The target is a CheX-like chemotaxis phosphatase domain-containing protein from Campylobacter, and the sequence used here may be a single domain of it. The binding site is mostly helical, with a pair of phenylalanines next to an acidic patch and a polar stretch rich in amide side chains.

Target sequence: MRKVIDEATSYLCKDTLGLDLEFGKSLGKGFYGASIPVYKGKSEYHFYLFFKKNTLKIFMNAFFGHEDVDGGDLDDLCKEIANQIIGKAKNLLNEKEPNAYKLGTPEFLGEVENFGIKLKEKFIYKIKNRTFQIGYKIQ

Starting minibinder, 65 residues: GAAEVYRRAQEARRIMIDRIENLGEEPLEFIANSLEFILRRMRKGAATPRLLKIAEKVIGEAEAA

Structure prediction before any mutation:
């Protein structure tokens, strides 16, 4: 899973947006979230993406050329980031197991002070020294 | 220009939706979602040079798919 998520995240950040991707250490408190499920037969991989507000300003500027993150645009932005990364990851997984994985619909989780869900794996990244996290659980 | 990119994104999305719905090509769904996102932002007046560059990349991915 790690290699797939690293490659998919790098594809959005480096290849699409022109942002250098680095590994991060921890996210801290107070962030915005998105979720997106990936189905494999009866199993469901729930992916969660968490962003600091300042990280979203960097994504906003990369997509639109401005950093105004106050408004309804955060919903669209967070869901699009989830769609791009996890959609690419799903296709990479299907290269190894054809037609095994199916992409679900991204959801915006809003602003979250603290996230209590235990994740099977967490992948922490930085763009321009600002942190975001991708993780998942299996149900 | 922005108008031409908008028309190309509309056409690319229409083709992707048709392939998904009529041929069951699920790997294209995230591309179609990205085109819808781009079109929605352009309709709201966010057709900035950065968005146009990203739109051209996503259109190219759709056409290569």
């Amino acid at each position: 899973m790690r290699k797939v998520i690293d490659e998919a995240t790098s594809y959005l950040c480096k290849d699409t947006l022109g942002l250098d991707l680095e590994f991060g250490k921890s996210l801290g408190k107070g962030f915005y979230g998105a979720s997106i499920p990936v189905y494999k037969g009866k199993s469901e991989y729930h992916f969660y993406l968490f962003f600091k507000k300042n990280t979203l300003k960097i994504f906003m500027n990369a997509f639109f050329g401005h950093e105004d993150v106050d408004g309804g645009d955060l919903d669209d932005l967070c869901k699009e980031i989830a769609n791009q990364i996890i959609g690419k990851a799903k296709n990479l997984l299907n290269e190894k197991e054809p037609n095994a994985y199916k992409l679900g619909t991204p959801e915006f989780l809003g602003e979250v002070e603290n996230f209590g869900i235990k994740l099977k794996e967490k992948f922490i990244y930085k763009i321009k020294n600002r942190t975001f996290q991708i993780g998942y659980k299996i149900q | 220009g922005a108008a031409e990119v908008y028309r190309r994104a509309q056409e690319a999305r229409r083709i992707m939706i048709d392939r998904i719905e009529n041929l069951g090509e699920e790997p294209l769904e995230f591309i179609a979602n990205s085109l819808e996102f781009i079109l929605r932002r352009m309709r709201k007046g966010a057709a900035t040079p950065r968005l146009l560059k990203i739109a051209e990349k996503v259109i190219g991915e759709a056409e290569a798919a």

The binder's second helix runs from Pro27, beside target Asn91, to Arg41, beside target Asp73 and Asp76. The following loop and third helix cover target Phe63 and Phe64 and continue to Thr16 and Tyr11. All structures and binding changes described here come from a model's assessment of each variant's interface, and none is measured.

The first trial, P27H, replaces a proline in the binder's second helix that has a backbone hydrogen bond with target Asn91. Predicted affinity falls. The model cannot place this variant reliably, so there are no new contacts to explain the drop.

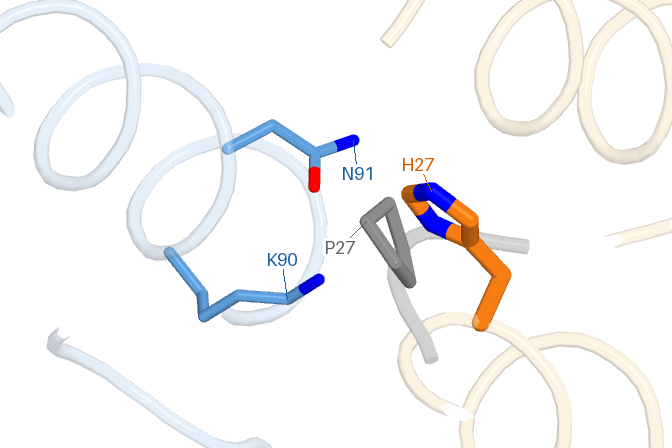
P27H is shown with the old side chain in gray, the new one in orange, and target Lys90 and Asn91 in blue. These views use one predicted model apiece and draw its polar contacts as dashes; the description keeps to bonds found in a majority of the models.

P27D puts an acidic residue in place of the same proline, next to target Asn91. This variant also scores below the starting design, and its position on the target is uncertain. Target Lys90 is nearby, but nothing suggests that a negative charge profits from it.

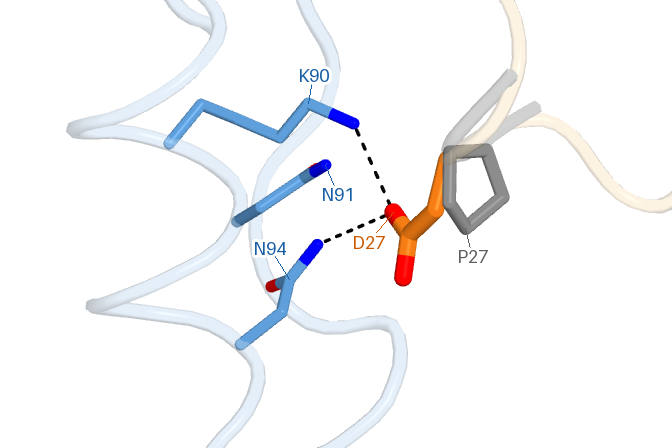
P27D is shown near target Lys90, Asn91 and Asn94.

Farther along the second helix, R40E reverses the charge of a residue that forms a salt bridge with target Asp76. Computed binding goes down, and no dependable bound arrangement emerges. The likely cause is electrostatic, since an attraction becomes a repulsion on an acidic part of the target.

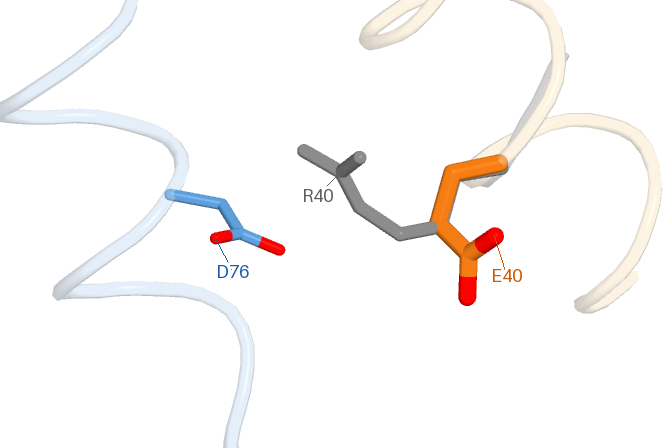
R40E is shown opposite target Asp76.

F37R replaces a ring in the second helix that rests against target Phe63, Phe64, Asp76 and Glu80. The replacement is predicted to be harmful, and the complex is too uncertain to read contacts from. Although arginine could in principle pair with the acids, it is probably a poor substitute for a nonpolar ring beside the phenylalanines.

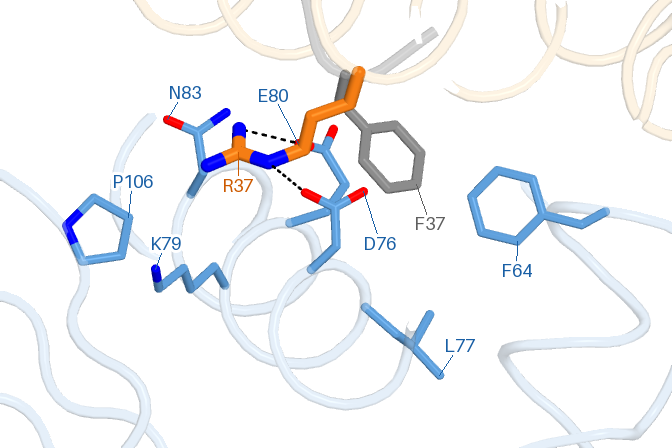
F37R is shown among target residues including Phe64, Asp76, Leu77 and Glu80.

In the third helix, I54Y replaces an isoleucine that touches target Leu17 and Phe63. Predicted affinity rises, and this variant becomes the current lead. Tyr54 lies against target Thr16 and Phe63 and forms a hydrogen bond with Glu80. Elsewhere, binder Phe30 gains contact with target Gln84, while binder Pro27 loses its bond to Asn91. Tyrosine seems to suit this mixed surface, offering a ring to the nonpolar part and a hydroxyl to the acid.

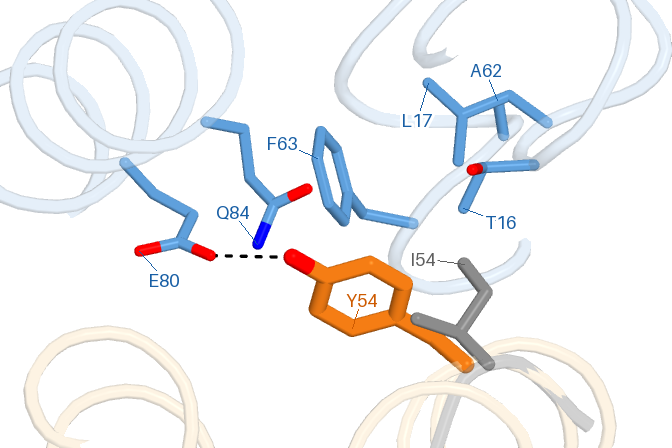
I54Y is shown with target residues including Thr16, Leu17, Phe63 and Glu80.

Y54M exchanges that tyrosine, with its contacts to target Thr16, Phe63 and Glu80, for methionine. Predicted binding is sharply reduced, and the model no longer settles on a placement. A flexible, nonpolar chain presumably supplies neither the ring's flat surface nor the hydroxyl's hydrogen bond.

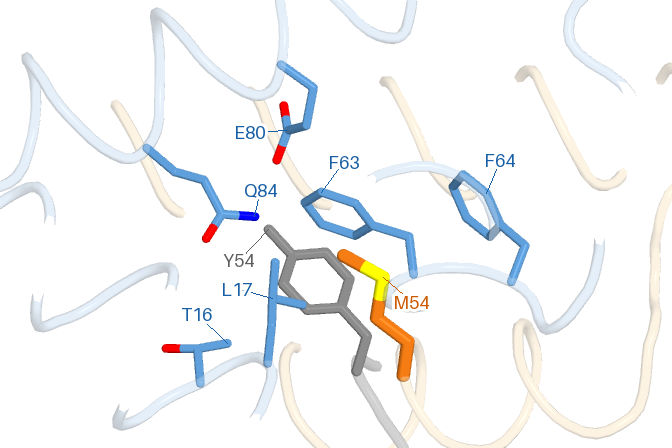
Y54M is shown with target residues including Thr16, Phe63, Glu80 and Gln84.

F30Y adds a hydroxyl to a second-helix residue that lies over target Gln84 and Gly87 and has a backbone hydrogen bond with Asn83. Computed binding goes up by a wide margin, making I54Y/F30Y the current lead. Tyr30 has the same partners as the phenylalanine, so its own contacts do not explain the gain. The benefit may come from better seating of the whole helix, as binder Pro27 recovers its bond to target Asn91 and binder Lys44 forms a salt bridge with target Asp76.

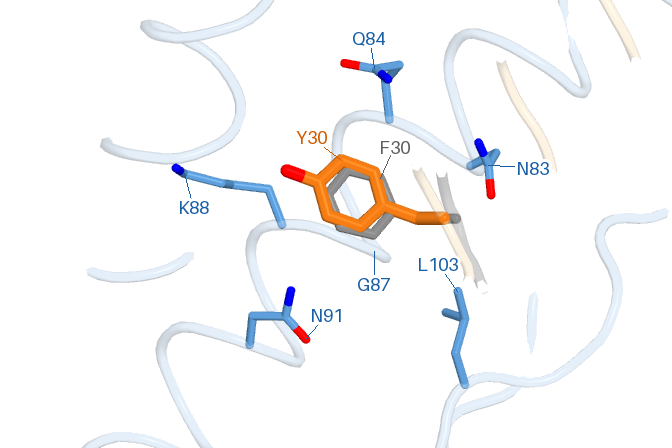
F30Y is shown with target residues including Asn83, Gln84, Gly87 and Lys88.

Y54L tries leucine where the binder's tyrosine meets target Thr16, Phe63 and Glu80. It scores far below the current lead. Leu54 keeps only the contact with Phe63, and binder Tyr30 no longer touches target Gln84. With isoleucine, methionine and leucine all behind tyrosine, hydrophobicity alone appears insufficient here, though no variant separates the ring's contribution from the hydroxyl's.

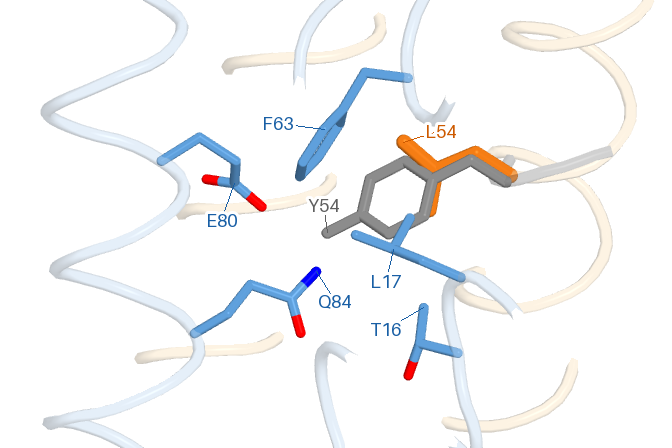
Y54L is shown beside target Thr16, Leu17, Phe63, Glu80 and Gln84.

P27N returns to the binder's proline, whose link to the target is again the backbone hydrogen bond with Asn91. Predicted binding is improved, and the current lead becomes I54Y/F30Y/P27N. Asn27 keeps that bond, sits against Asn91, and adds hydrogen bonds to target Lys90 and Asn94. A small amide plausibly fits this polar edge, where proline's side chain has no hydrogen bonds to offer.

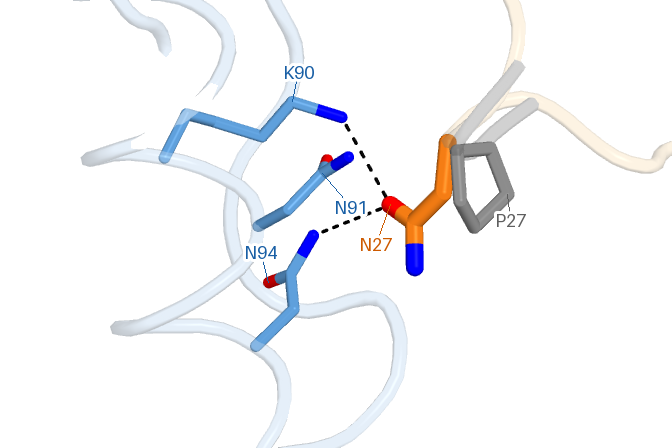
P27N is shown facing target Lys90, Asn91 and Asn94.

N27R puts a long, positive side chain in place of the asparagine bonded to target Lys90, Asn91 and Asn94. Predicted binding is essentially unchanged, and the current lead keeps Asn27. Arg27 retains only the backbone bond to Asn91, while binder Glu26 gains a backbone bond to target Lys90, which may offset the losses.

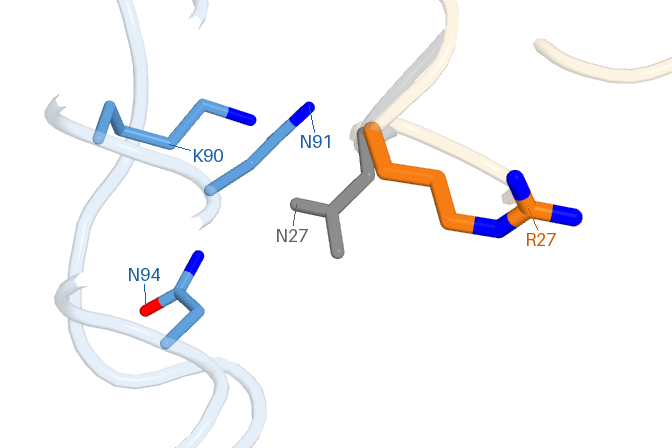
N27R is shown near target Lys90, Asn91 and Asn94.

N27M replaces the same asparagine, with the same polar partners, by a nonpolar residue. The variant scores about level with the current lead and is not carried forward. As with arginine, the backbone bond to target Asn91 survives and binder Glu26 bonds to target Lys90. The asparagine's side-chain hydrogen bonds therefore look dispensable.

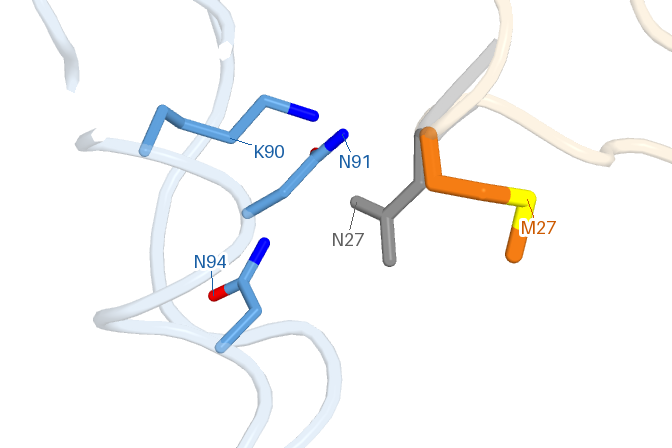
N27M is shown beside target Lys90, Asn91 and Asn94.

In the third helix, R50I replaces an arginine that lies along target Phe64 and Gly65 and hydrogen-bonds to the backbone of Asn61. Predicted affinity falls steeply. Ile50 touches only Phe64, and the binder shifts on the target. Binder Asn27 loses its contacts with target Lys90 and Asn91, while binder Glu26 bonds to Lys90 and binder Glu29 meets target Leu103 and Gly104. The arginine's reach and polar tip may help hold the entire interface in register.

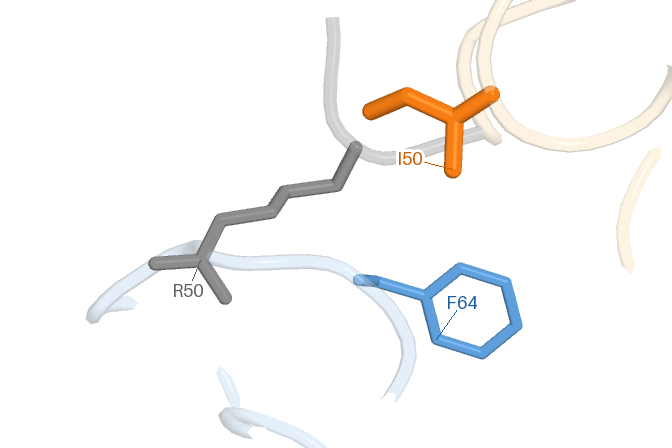
R50I is shown beside target Phe64, with the old binder laid onto the new pose.

N33Y introduces a ring at a second-helix position that touches and hydrogen-bonds to target Asn83. The replacement is predicted to be harmless but brings no clear gain, so Asn33 stays. Tyr33 gives up the hydrogen bond and rests against target Lys79, Asn83 and Pro106. Broader packing seems to make up for the lost polar contact.

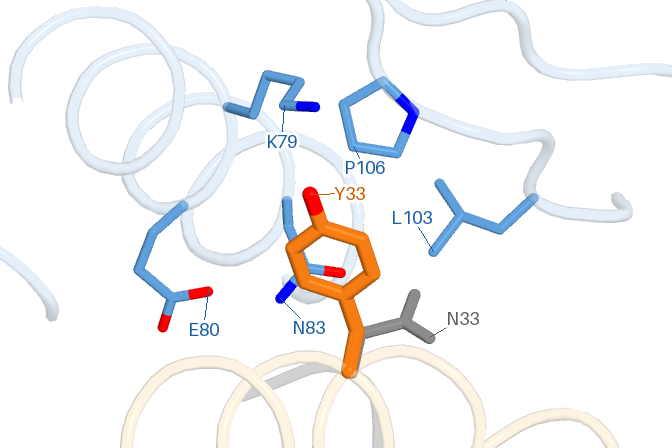
N33Y is shown with target residues including Lys79, Asn83 and Pro106.

Y30Q swaps in glutamine for the binder tyrosine that covers target Gln84 and Gly87 and has a backbone bond to Asn83. Computed binding goes down. Gln30 keeps that bond and touches target Asn83, Gly87 and Leu103 but not Gln84, and binder Asn27 loses its hold on target Lys90 and Asn91. A glycine leaves an open patch on a helix, which a broad ring probably covers better than a flexible amide.

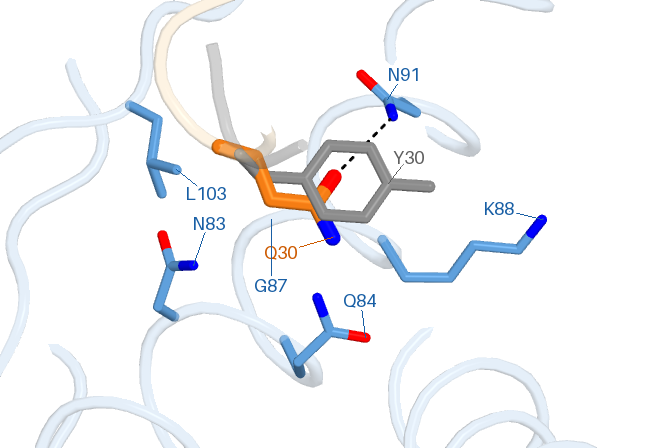
Y30Q is shown with target residues including Asn83, Gln84, Gly87 and Leu103.

S34R replaces a serine in the middle of the second helix that hydrogen-bonds to target Glu80, Asn83 and Gln84. Predicted binding is greatly reduced. Arg34 makes none of those bonds and only leans on Gln84. Binder Tyr30 loses its bond to target Asn83 and picks up Tyr11 and Lys88, binder Asn33 loses its packing against Asn83, and binder Asn27 loses its bond to target Asn94. There is probably too little room for arginine, forcing its neighbours to adjust.

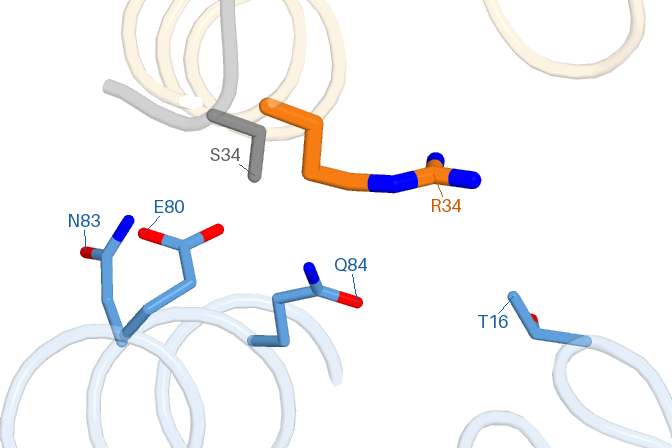
S34R is shown among target Thr16, Glu80, Asn83 and Gln84.

F37N places a small amide where the binder's ring meets target Phe63, Phe64, Asp76 and Glu80. The variant scores below the current lead. Asn37 forms a hydrogen bond with Glu80, and binder Tyr54 now also presses against that glutamate. However, binder Arg41, Arg50 and Lys57 lose their packing against target Asp76, Phe64 and Thr16, respectively. The new bond apparently cannot repay the loss of the ring's surface.

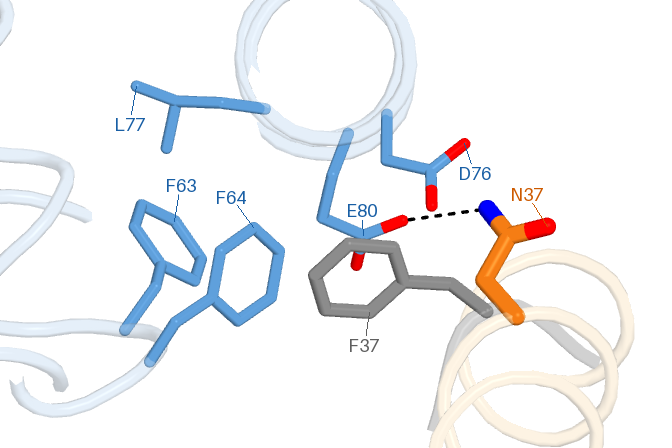
F37N is shown with target Phe63, Phe64, Asp76, Leu77 and Glu80.

F37I tries a branched, nonpolar side chain in place of that ring, between the same target phenylalanines and acids. The replacement is predicted to be very harmful. Ile37 touches target Asp76, Lys79 and Glu80 but reaches neither phenylalanine. Binder Thr48 also stops resting on target Phe64, and binder Leu51 loses its main-chain bond with target Phe63. Taken with arginine and asparagine, this suggests that the position depends on the ring's shape and reach.

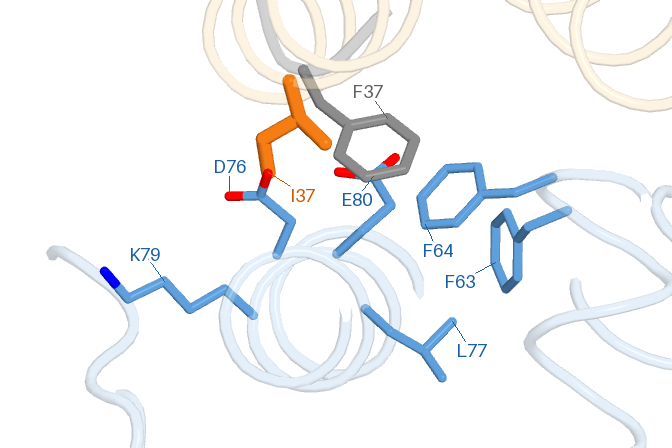
F37I is shown with target residues including Phe63, Phe64, Asp76, Lys79 and Glu80.

N27Q lengthens by one methylene the binder amide that engages target Lys90, Asn91 and Asn94. Predicted affinity falls a long way. Gln27 has no consistent contact with the target, binder Tyr30 leaves target Gly87, and binder Arg41 loses its packing and salt bridge with target Asp76. Meanwhile, binder Asn33 reaches target Gly104 and Pro106, and binder Tyr54 meets target Gln84. Length alone cannot be the cause, since arginine and methionine are tolerated, and the contacts do not reveal why glutamine is so disruptive.

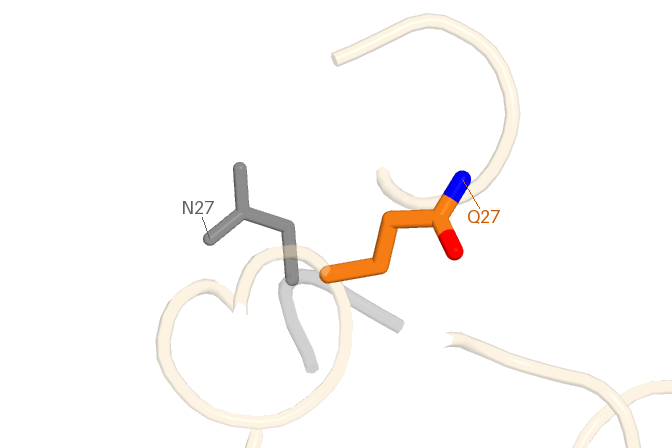
N27Q is shown with the old binder laid onto the new pose and no target residue close enough to draw.

The best design overall is I54Y/F30Y/P27N, which scores far above the start and has a confidently modelled interface.

Final sequence: GAAEVYRRAQEARRIMIDRIENLGEENLEYIANSLEFILRRMRKGAATPRLLKYAEKVIGEAEAA

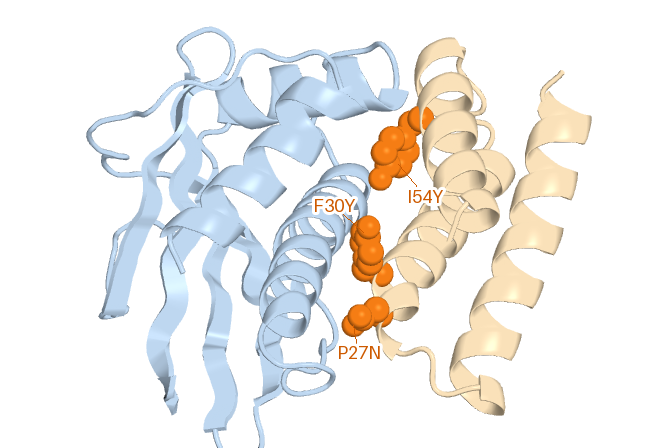
The final complex has the target in pale blue and the binder in pale orange, with the side chains from I54Y/F30Y/P27N as orange spheres.

Against this target, the predictions favor aromatic residues at binder positions 30, 37 and 54, around a small polar residue at 34. Tyr30 covers target Gln84 and Gly87, Phe37 meets target Phe63 and Phe64, and Tyr54 combines packing with a hydrogen bond to target Glu80. Binder Ser34 bonds to target Glu80, Asn83 and Gln84. Arginine is favored at binder position 40, facing target Asp76, and at 50, reaching the backbone of target Asn61. Binder Arg41, Thr48, Leu51, Lys57 and Glu61 also form part of the modelled interface, but no trial tests them.

The predictions allow more freedom at binder position 33, which accepts asparagine or tyrosine. Position 27 follows no simple chemical rule: asparagine, arginine and methionine do about equally well, glutamine does far worse, and histidine and aspartate fall behind proline in the starting design. Elsewhere on the binder, the predictions argue against a bulky residue at 34, a negative charge at 40, a short nonpolar side chain at 50, and giving up the ring at 30, 37 or 54.